The target is a hemerythrin-like domain-containing protein from Pseudomonadota.

Target sequence: MTVVGEAHAAASFTLLGVDSMDATHREFIELVSWLAEADKAEFAEGFARLVAHTQRHFEHESRLMRACRFSAIGEHENDHSRVLGELAFMQRQVDAGRIFPVRSYVRQLPDWFNTHLLTMDAALAASLKQQDQQQG

Starting binder sequence: SSERKRILREQARAAARELERLLEADGASEPEFRFARAYVEAIDDDALDDDDLEQIIDDLEDLAADVRRASR

Computed backbone of the complex, before any changes:
């Protein structure tokens, strides 16, 4: 068994079968896992990268939801807005030099991510796959 | 010393509980509550040294002061 060939994030996640979603989910988990253990010198820049990645990921999912006229877009975007509000608040704490609680927050993000993915993202992925089959 | 670190942790926990009480009275947002709870978990990190714990106490006291000013 090749340990080096298994570039596995510390937290795992379920593949939904929509390539663009699965790719950005993988990037999110890898960044969160790295940031959870990053030293003080790297944490502020790494957290800013996490915020930017999350914003782009949610913007992409909103485009997907609008394109397929996803019926639960309101609920889905509400959960996205909640997380972005938390990230914006935590960014201000990092800017003030308060990294300790923000690292603890980052370590809890996989729990939210897994719930969001298995419920809301899974529903979106199912709708996208259904639309693709109908449109060929 | 291990005794000093234990005392600092108790001080930090007391400061975090005070911040939570102030946030509840102020009607704080969910990110503010999550942030206060994140301090409790951070305080228990075995990797913290005494200087880290002292910084956490100072941070919590500054945050409590900010909440009190915002409540006026």
């Amino acid at each position: 068994m090749t340990v080096v060939g298994e570039a596995h994030a510390a937290a795992s996640f379920t593949l939904l079968g929509v390539d663009s979603m699965d790719a950005t989910h993988r990037e999110f988990i890898e960044l969160v896992s790295w940031l959870a253990e990053a030293d003080k010198a790297e944490f502020a820049e790494g957290f800013a990268r996490l915020v930017a990645h999350t914003q782009r990921h949610f913007e992409h999912e909103s485009r997907l939801m609008r394109a397929c006229r996803f019926s639960a877009i309101g609920e889905h975007e509400n959960d996205h807005s909640r997380v972005l509000g938390e990230l914006a608040f935590m960014q201000r704490q990092v800017d003030a030099g308060r990294i300790f609680p923000v690292r603890s927050y980052v370590r809890q993000l996989p729990d939210w991510f897994n719930t969001h993915l298995l419920t809301m993202d899974a529903a979106l992925a199912a709708s996208l796959k259904q639309q693709d089959q109908q449109q060929g | 010393s291990s005794e000093r670190k234990r005392i600092l942790r108790e001080q930090a926990r007391a400061a975090a509980r005070e911040l939570e009480r102030l946030l509840e009275a102020d009607g704080a947002s969910e990110p503010e509550f999550r942030f206060a709870r994140a301090y409790v978990e951070a305080i228990d990190d075995d990797a913290l040294d005494d200087d880290d714990l002292e910084q956490i106490i100072d941070d919590l006291e500054d945050l409590a002061a900010d909440v009190r000013r915002a409540s006026r």

None of these binders has been made or tested, so every structure and binding effect here is a prediction.

How do E30R and F35E affect the starting binder's affinity for the target? Predicted affinity decreases. Both edits sit in the binder's second helix. Glu30 only grazes the target's Glu86, and Arg30 finds no lasting partner. Phe35 lies against the target's Phe89, Met90, Gln93 and Pro101. Glu35 loses Met90 but forms a salt bridge with the target's Arg98, which may not repay the cost of putting a charge on a largely nonpolar patch. The starting design remains the template, the best design so far and the one that receives the next edits.

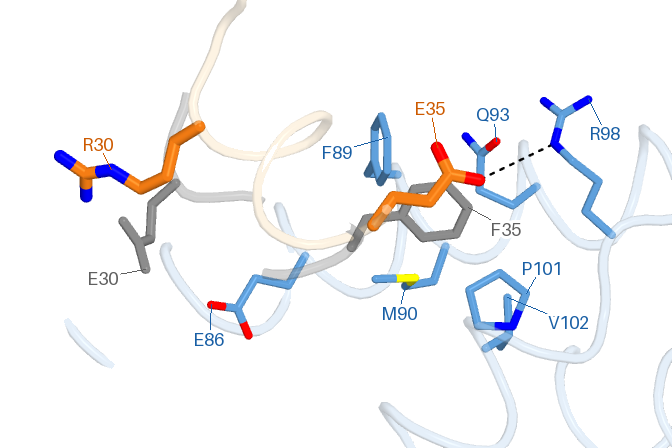
F35E and E30R near the target's Glu86, Phe89, Met90 and Arg98, with old side chains in gray, new ones in orange and target residues in blue. Each close-up shows one of several predicted models, with close polar atoms joined by dashes; the discussion ignores those that don't recur across predictions.

If E41F and L48V go into the binder, is the complex more or less stable? Less stable, by prediction. Glu41, in the second helix, hydrogen-bonds to the target's Gln108, whereas a phenylalanine ring has no polar group to offer and merely brushes it. In the loop that follows, Leu48 reaches the target's Phe100 and the shorter valine does not. Either loss could matter, and neither edit is kept.

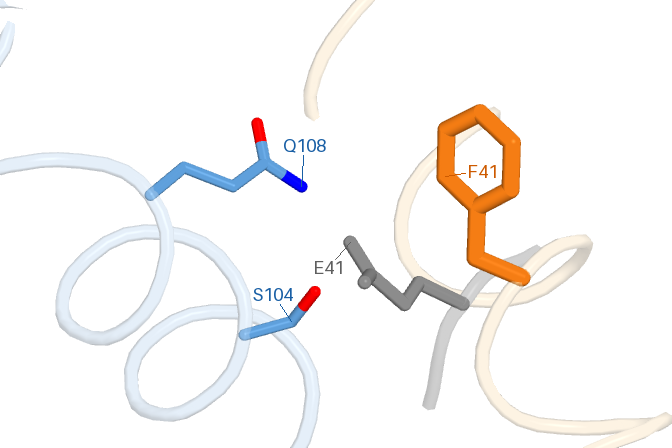
E41F beside the target's Ser104 and Gln108.

Would E30P and F35Y be a step backward? Yes, predicted binding worsens sharply. The variant cannot be placed reliably on the target, so there are no new contacts to read. Proline may disturb the second helix, and tyrosine adds a hydroxyl where the binder's Phe35 meets the target's Phe89, Met90 and Pro101, but both explanations are guesses. The template is unchanged.

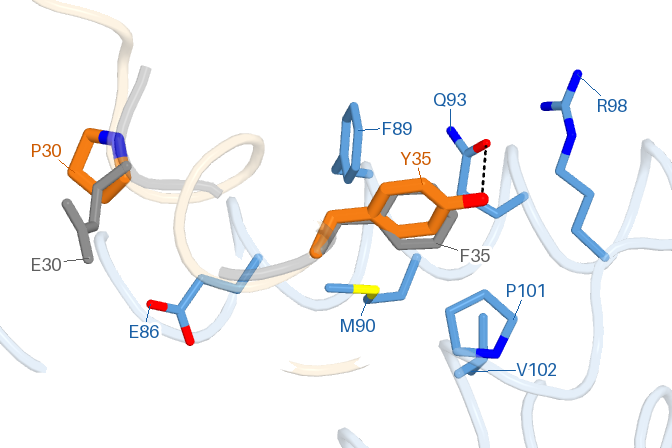
F35Y and E30P with the target's Glu86, Phe89, Met90, Gln93 and Pro101.

Is the variant with F35A and D52F a stronger binder than the template? Yes, it is predicted to be stronger, and it becomes the new template. Of the target residues that Phe35 touched, Ala35 keeps only Phe89. In the third helix, Phe52 gives up Asp52's salt bridge with the target's Lys40 and sets an aromatic ring against the target's Phe100.

Nearby contacts rearrange too. The binder's Tyr39 now reaches Phe100, and its Asp66 pairs with the target's Arg98. Meanwhile the binder's Glu41, Asp45 and Leu48 let go of the target's Gln108, Arg107 and Phe100, respectively. A smaller residue at 35 may let the binder settle differently while aromatic rings cover Phe100, though the two edits cannot be credited separately.

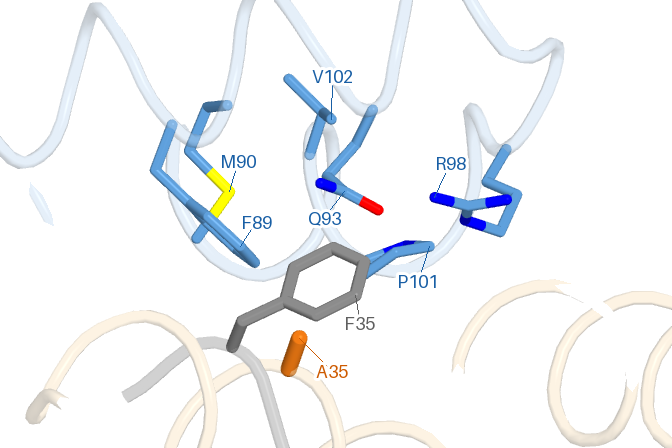
F35A facing the target's Phe89, Met90, Gln93 and Pro101.

Would a variant with R34Q and A38Y bind less well than the template? No, it is expected to bind better. Both positions are in the second helix. Ala38 hardly reaches the target, but Tyr38 spreads across the target's Pro101, Ser104, Tyr105 and Gln108 and hydrogen-bonds to Gln108. A ring with a polar tip seems well suited to this mix of nonpolar and polar surface.

Arg34 had a salt bridge with the target's Glu86 and leaned on Tyr105, but it also sat near the like-charged Arg82. Neutral Gln34 gives up both the attraction and the repulsion, only skimming the target's Met90 and Tyr105. The two edits are carried forward in the new template.

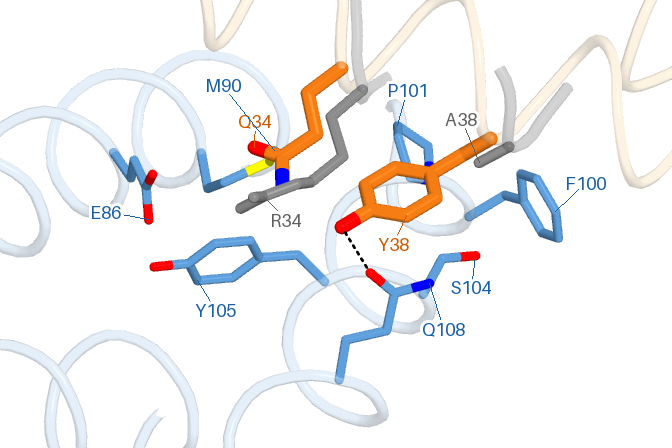
A38Y and R34Q among the target's Glu86, Met90, Pro101, Ser104, Tyr105 and Gln108.

Is there any binding penalty from F52D and D62F? Yes, a penalty is predicted. Asp52 regains its salt bridge with the target's Lys40 and still touches Phe100, but without a ring to lay against it. Farther along the third helix, Phe62 replaces Asp62's salt bridge to the target's Arg98 with a glancing contact. The binder's Tyr39 also leaves Phe100, and its Tyr38 trades the hydrogen bond to Gln108 for a backbone one with the target's Ser104. Weaker holds on Phe100 and Arg98 may both contribute, and the template stays.

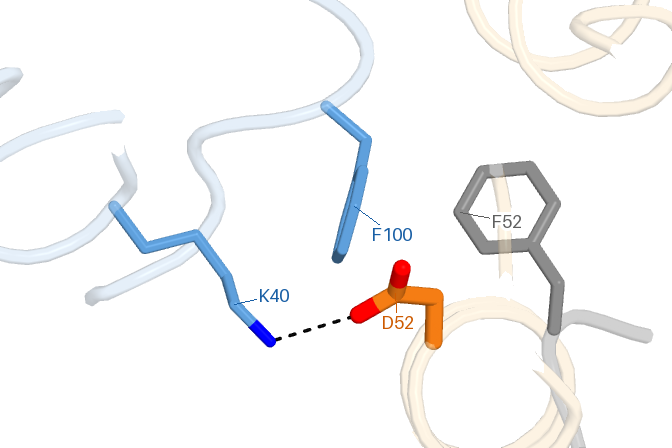
F52D between the target's Lys40 and Phe100.

What do E41R and F52D do to affinity? Predicted affinity falls steeply. Glu41 has no lasting contact in this template, while Arg41 reaches the target's Gln108. Asp52 again pairs with the target's Lys40, and the binder's Asp45 recovers its bridge to Arg107. However, the binder's Tyr38 loses its hydrogen bond to Gln108, and its Asp66 separates from the target's Arg98. The recovered salt bridges apparently do not compensate, and this variant is dropped.

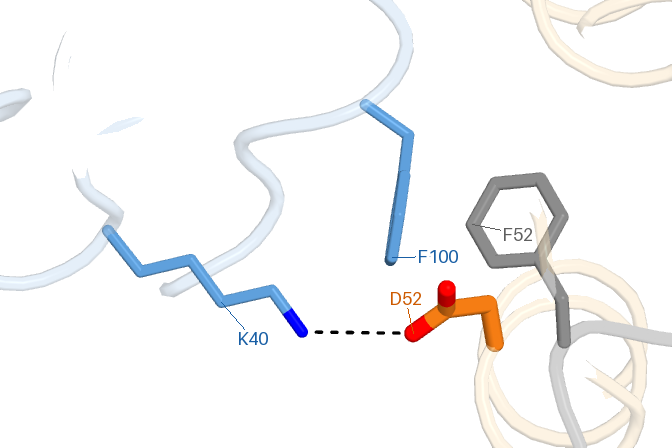
F52D with the target's Lys40 and Phe100.

With D45V and D59S in the binder, does the complex gain or lose stability? It is predicted to be far less stable, and no dependable binding arrangement emerges. Asp45, in the loop, has no persistent target contact in the template. Asp59, in the third helix, rests against the target's Arg98, so serine would remove both reach and negative charge beside that positive side chain. That is a plausible cause, although valine could also upset the loop. Both edits are discarded.

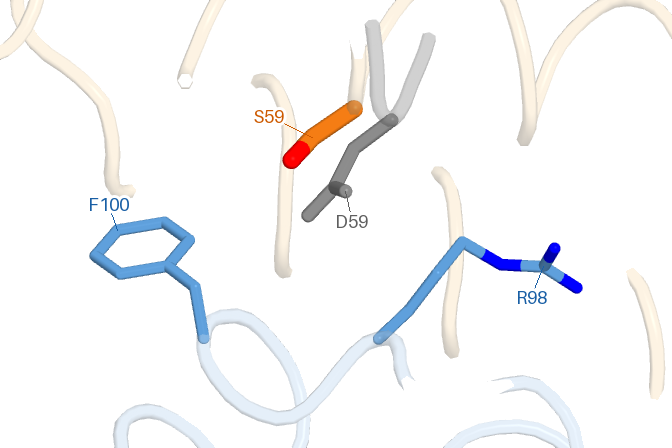
D59S near the target's Arg98 and Phe100, with the variant laid onto the earlier design's pose.

Do P31S and D59S set the binder back? Yes, predicted binding is much worse, again without a trustworthy placement on the target. In the template, Pro31 sits early in the second helix against the target's Glu86 and Phe89. Serine lacks its nonpolar ring and its backbone rigidity. Since Asp59 is also removed from beside the target's Arg98, the cost could come from either end of the interface. The template stands.

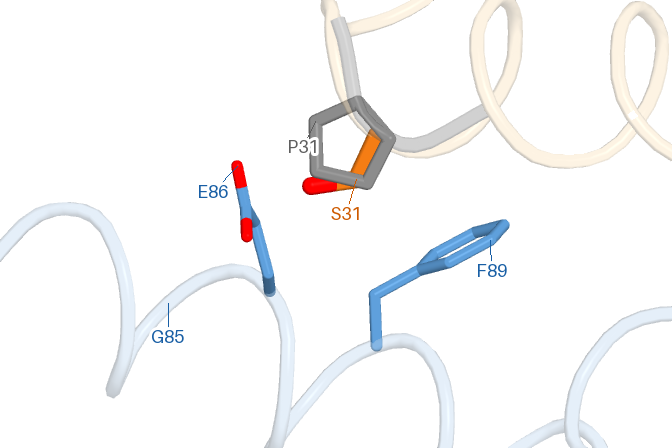
P31S next to the target's Gly85, Glu86 and Phe89.

Does the variant with P31W and Q34H bind more strongly than the template? No, it is predicted to be much weaker, and it is set aside. Trp31 keeps proline's contacts with the target's Glu86 and Phe89 and adds Gly85. His34 exchanges glutamine's faint contacts with the target's Met90 and Tyr105 for an equally faint one with Glu86. These changes do not explain so large a drop, but they show that touching more of the target need not improve a prediction.

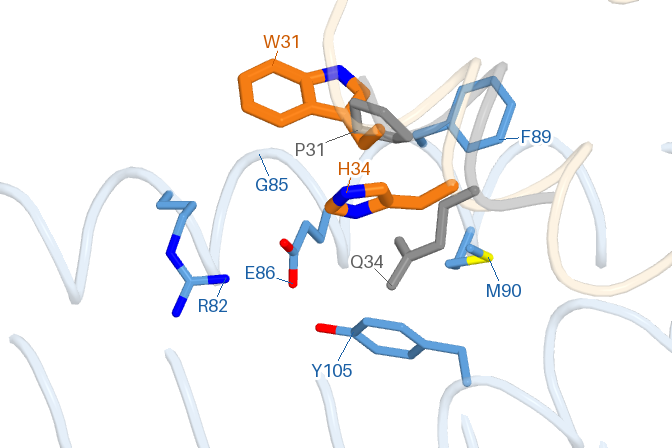
P31W and Q34H around the target's Gly85, Glu86, Phe89, Met90 and Tyr105.

Would the binder hold the target less well with P31A and Y38V? Yes, far less well in the prediction. Ala31 still meets the target's Phe89 but loses Glu86. Val38 touches the target's Phe100 and Ser104, giving up the tyrosine's contacts with Pro101, Tyr105 and Gln108, hydrogen bond included. Both replacements are smaller, and valine in particular seems too short to span the surface that tyrosine covers. Neither is adopted.

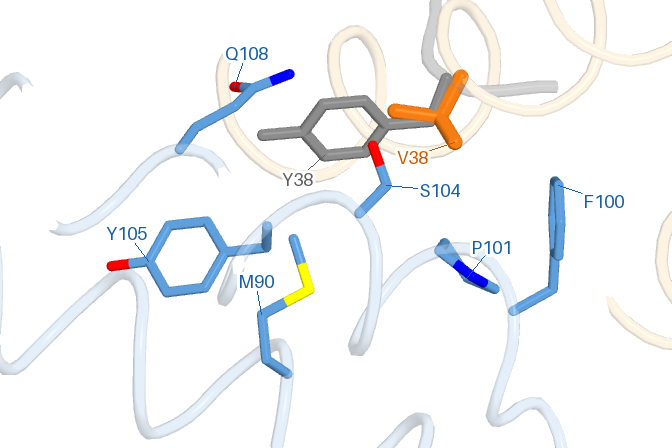
Y38V facing the target's Phe100, Pro101, Ser104, Tyr105 and Gln108.

Do Q34R and Y39L carry a binding penalty? Yes, a large one is predicted. Arg34 restores the salt bridge with the target's Glu86 and the contact with Tyr105, along with the unfavorable closeness to Arg82. In the same helix, Leu39 keeps the target's Pro101 but loses Phe100, which the binder's Ile56 now touches instead. The returning repulsion, the missing aromatic ring or both may be responsible. The template keeps Gln34 and Tyr39.

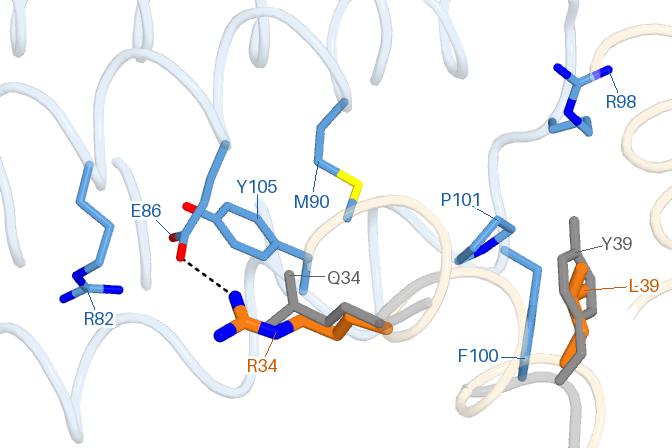
Q34R and Y39L with the target's Arg82, Glu86, Phe100, Pro101 and Tyr105.

How does affinity respond to R21E and D59S? Predicted affinity decreases greatly, so the edits are not retained. Position 21, in the binder's first helix, has no stable target contact as arginine or glutamate. Ser59 scarcely reaches the target's Arg98, where Asp59 made firm contact. D59S has now accompanied a large loss with three different partner edits, which points to Asp59 as important, though the charge reversal at 21 could also affect the binder's own fold.

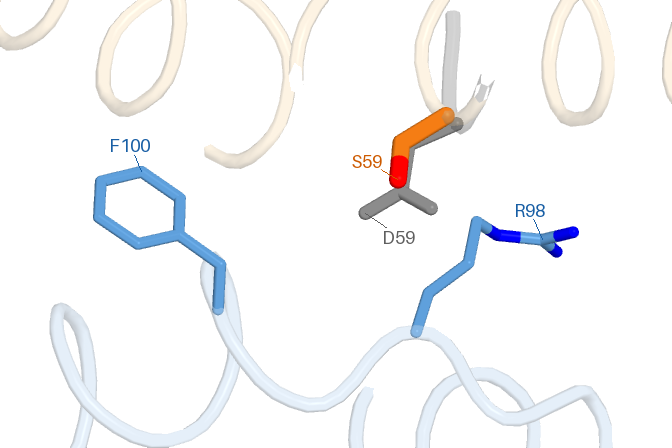
D59S beside the target's Arg98 and Phe100.

Would Q55E and D62F make the complex more or less stable? Much less stable, according to the prediction. In the third helix, Gln55 only brushes the target's Lys40, and Glu55 turns that into a salt bridge. Phe62 once more forfeits the aspartate's bridge to the target's Arg98. As in the earlier D62F variant, gaining a partner for Lys40 while losing one for Arg98 looks like a poor exchange. The template is kept.

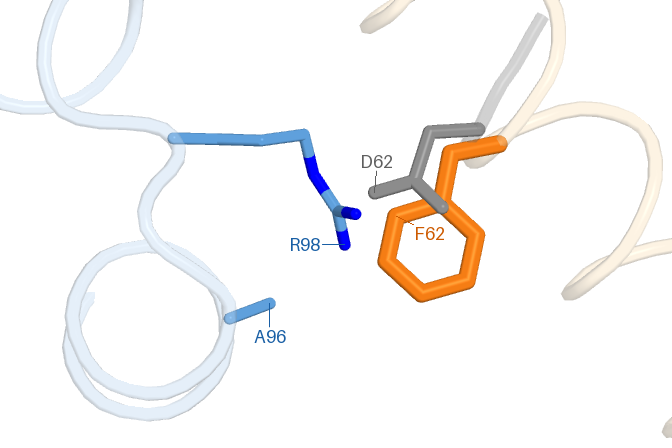
D62F near the target's Ala96 and Arg98.

Are F52R and D59E a step backward? Yes, a long step backward in predicted binding, and both are left behind. Arg52 still touches the target's Phe100 and Glu59 still touches its Arg98, so the contacts alone do not account for the result. Arginine may be a poor substitute for an aromatic ring, especially with the target's positive Lys40 nearby. Glutamate preserves the charge at 59, but its extra length may fit less well.

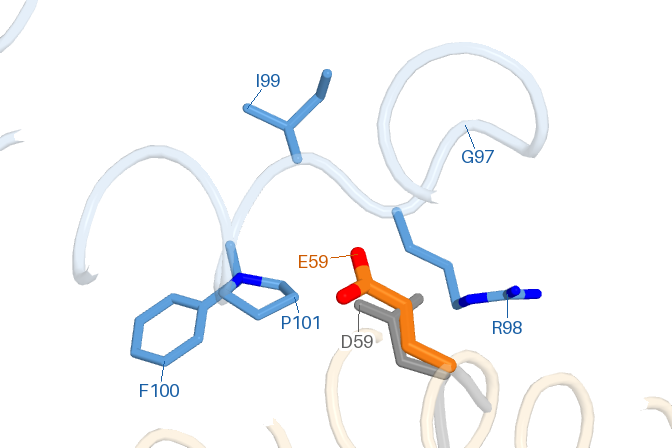
D59E alongside the target's Gly97, Arg98, Ile99 and Phe100.

Does the variant with Y38K and L63I bind more tightly than the template? No, it is expected to be far weaker, and its position on the target is uncertain. Lysine would put a flexible, charged chain where the binder's Tyr38 covers the target's Pro101 and Tyr105 and bonds to Gln108. In the third helix, Leu63 lies against the target's Arg98, and isoleucine branches closer to the backbone, which could alter that fit. Neither edit goes forward.

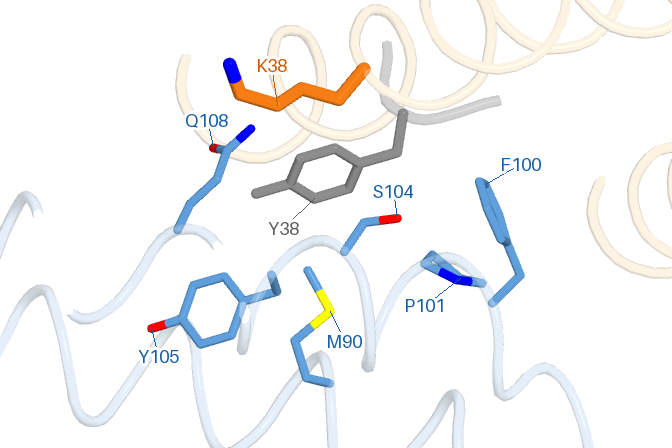
Y38K near the target's Pro101, Ser104, Tyr105 and Gln108, with the variant laid onto the earlier design's pose.

Would a variant with Y39M and L63A bind less well than the template? Yes, much less well in the model, and the binder shifts on the target. Met39 keeps the target's Pro101 but swaps Phe100 for Met90, while Ala63 still touches Arg98. The binder's Pro31 slides from the target's Glu86 and Phe89 to Gly85, and its Tyr38 leaves Pro101. New contacts from the binder's Leu23 and Glu32 to the target's Phe89 and Arg92 do not appear to make up the difference. Tyr39 and Leu63 may help hold the binder in register, and both stay.

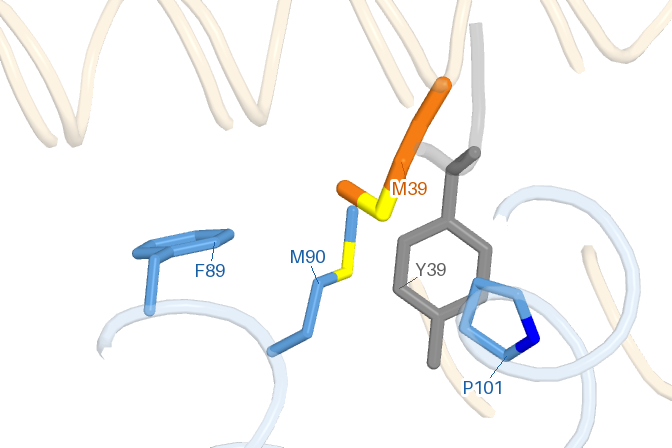
Y39M with the target's Phe89, Met90 and Pro101, with the old binder laid onto the new pose.

The best design overall carries R34Q, F35A, A38Y and D52F. It is predicted to bind far better than the starting design, with a confidently modelled interface.

Final binder sequence: SSERKRILREQARAAARELERLLEADGASEPEFQAARYYVEAIDDDALDDDFLEQIIDDLEDLAADVRRASR

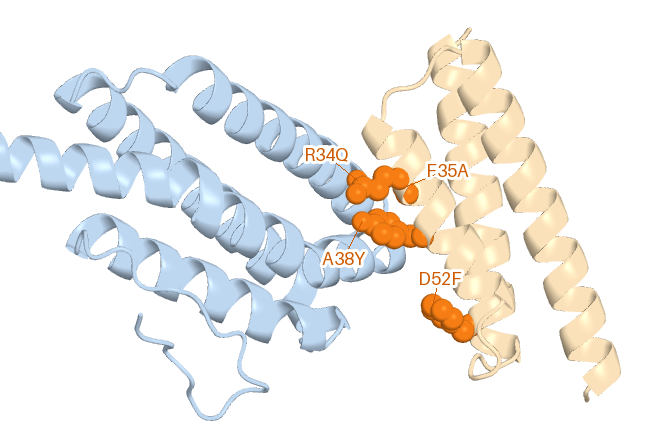
The whole final complex, with the target in pale blue, the binder in pale orange and side chains that differ from the start as orange spheres.

What does this target want from a binder? Because the edits came in pairs, each preference is an inference, but the predictions favor aromatic cover for the helical surface from the target's Phe100 to Gln108. The binder's Tyr38 spans Pro101, Ser104 and Tyr105 and hydrogen-bonds to Gln108, while its Tyr39 and Phe52, joined by Ala42, surround Phe100. At the target's Arg98, a loop residue, they favor a cluster of short acidic side chains: the binder's Asp62 and Asp66 make salt bridges, with Asp59 and Leu63 resting alongside. Near the target's Glu86 and Phe89, they favor the binder's Pro31 and Glu32, a neutral glutamine at 34 and a small alanine at 35.

The predictions argue against replacing the binder's rings at 38, 39 and 52 with aliphatic or charged side chains, altering its Pro31 or Asp59, or giving up a hold on the target's Arg98 or Phe100 for a salt bridge with Lys40.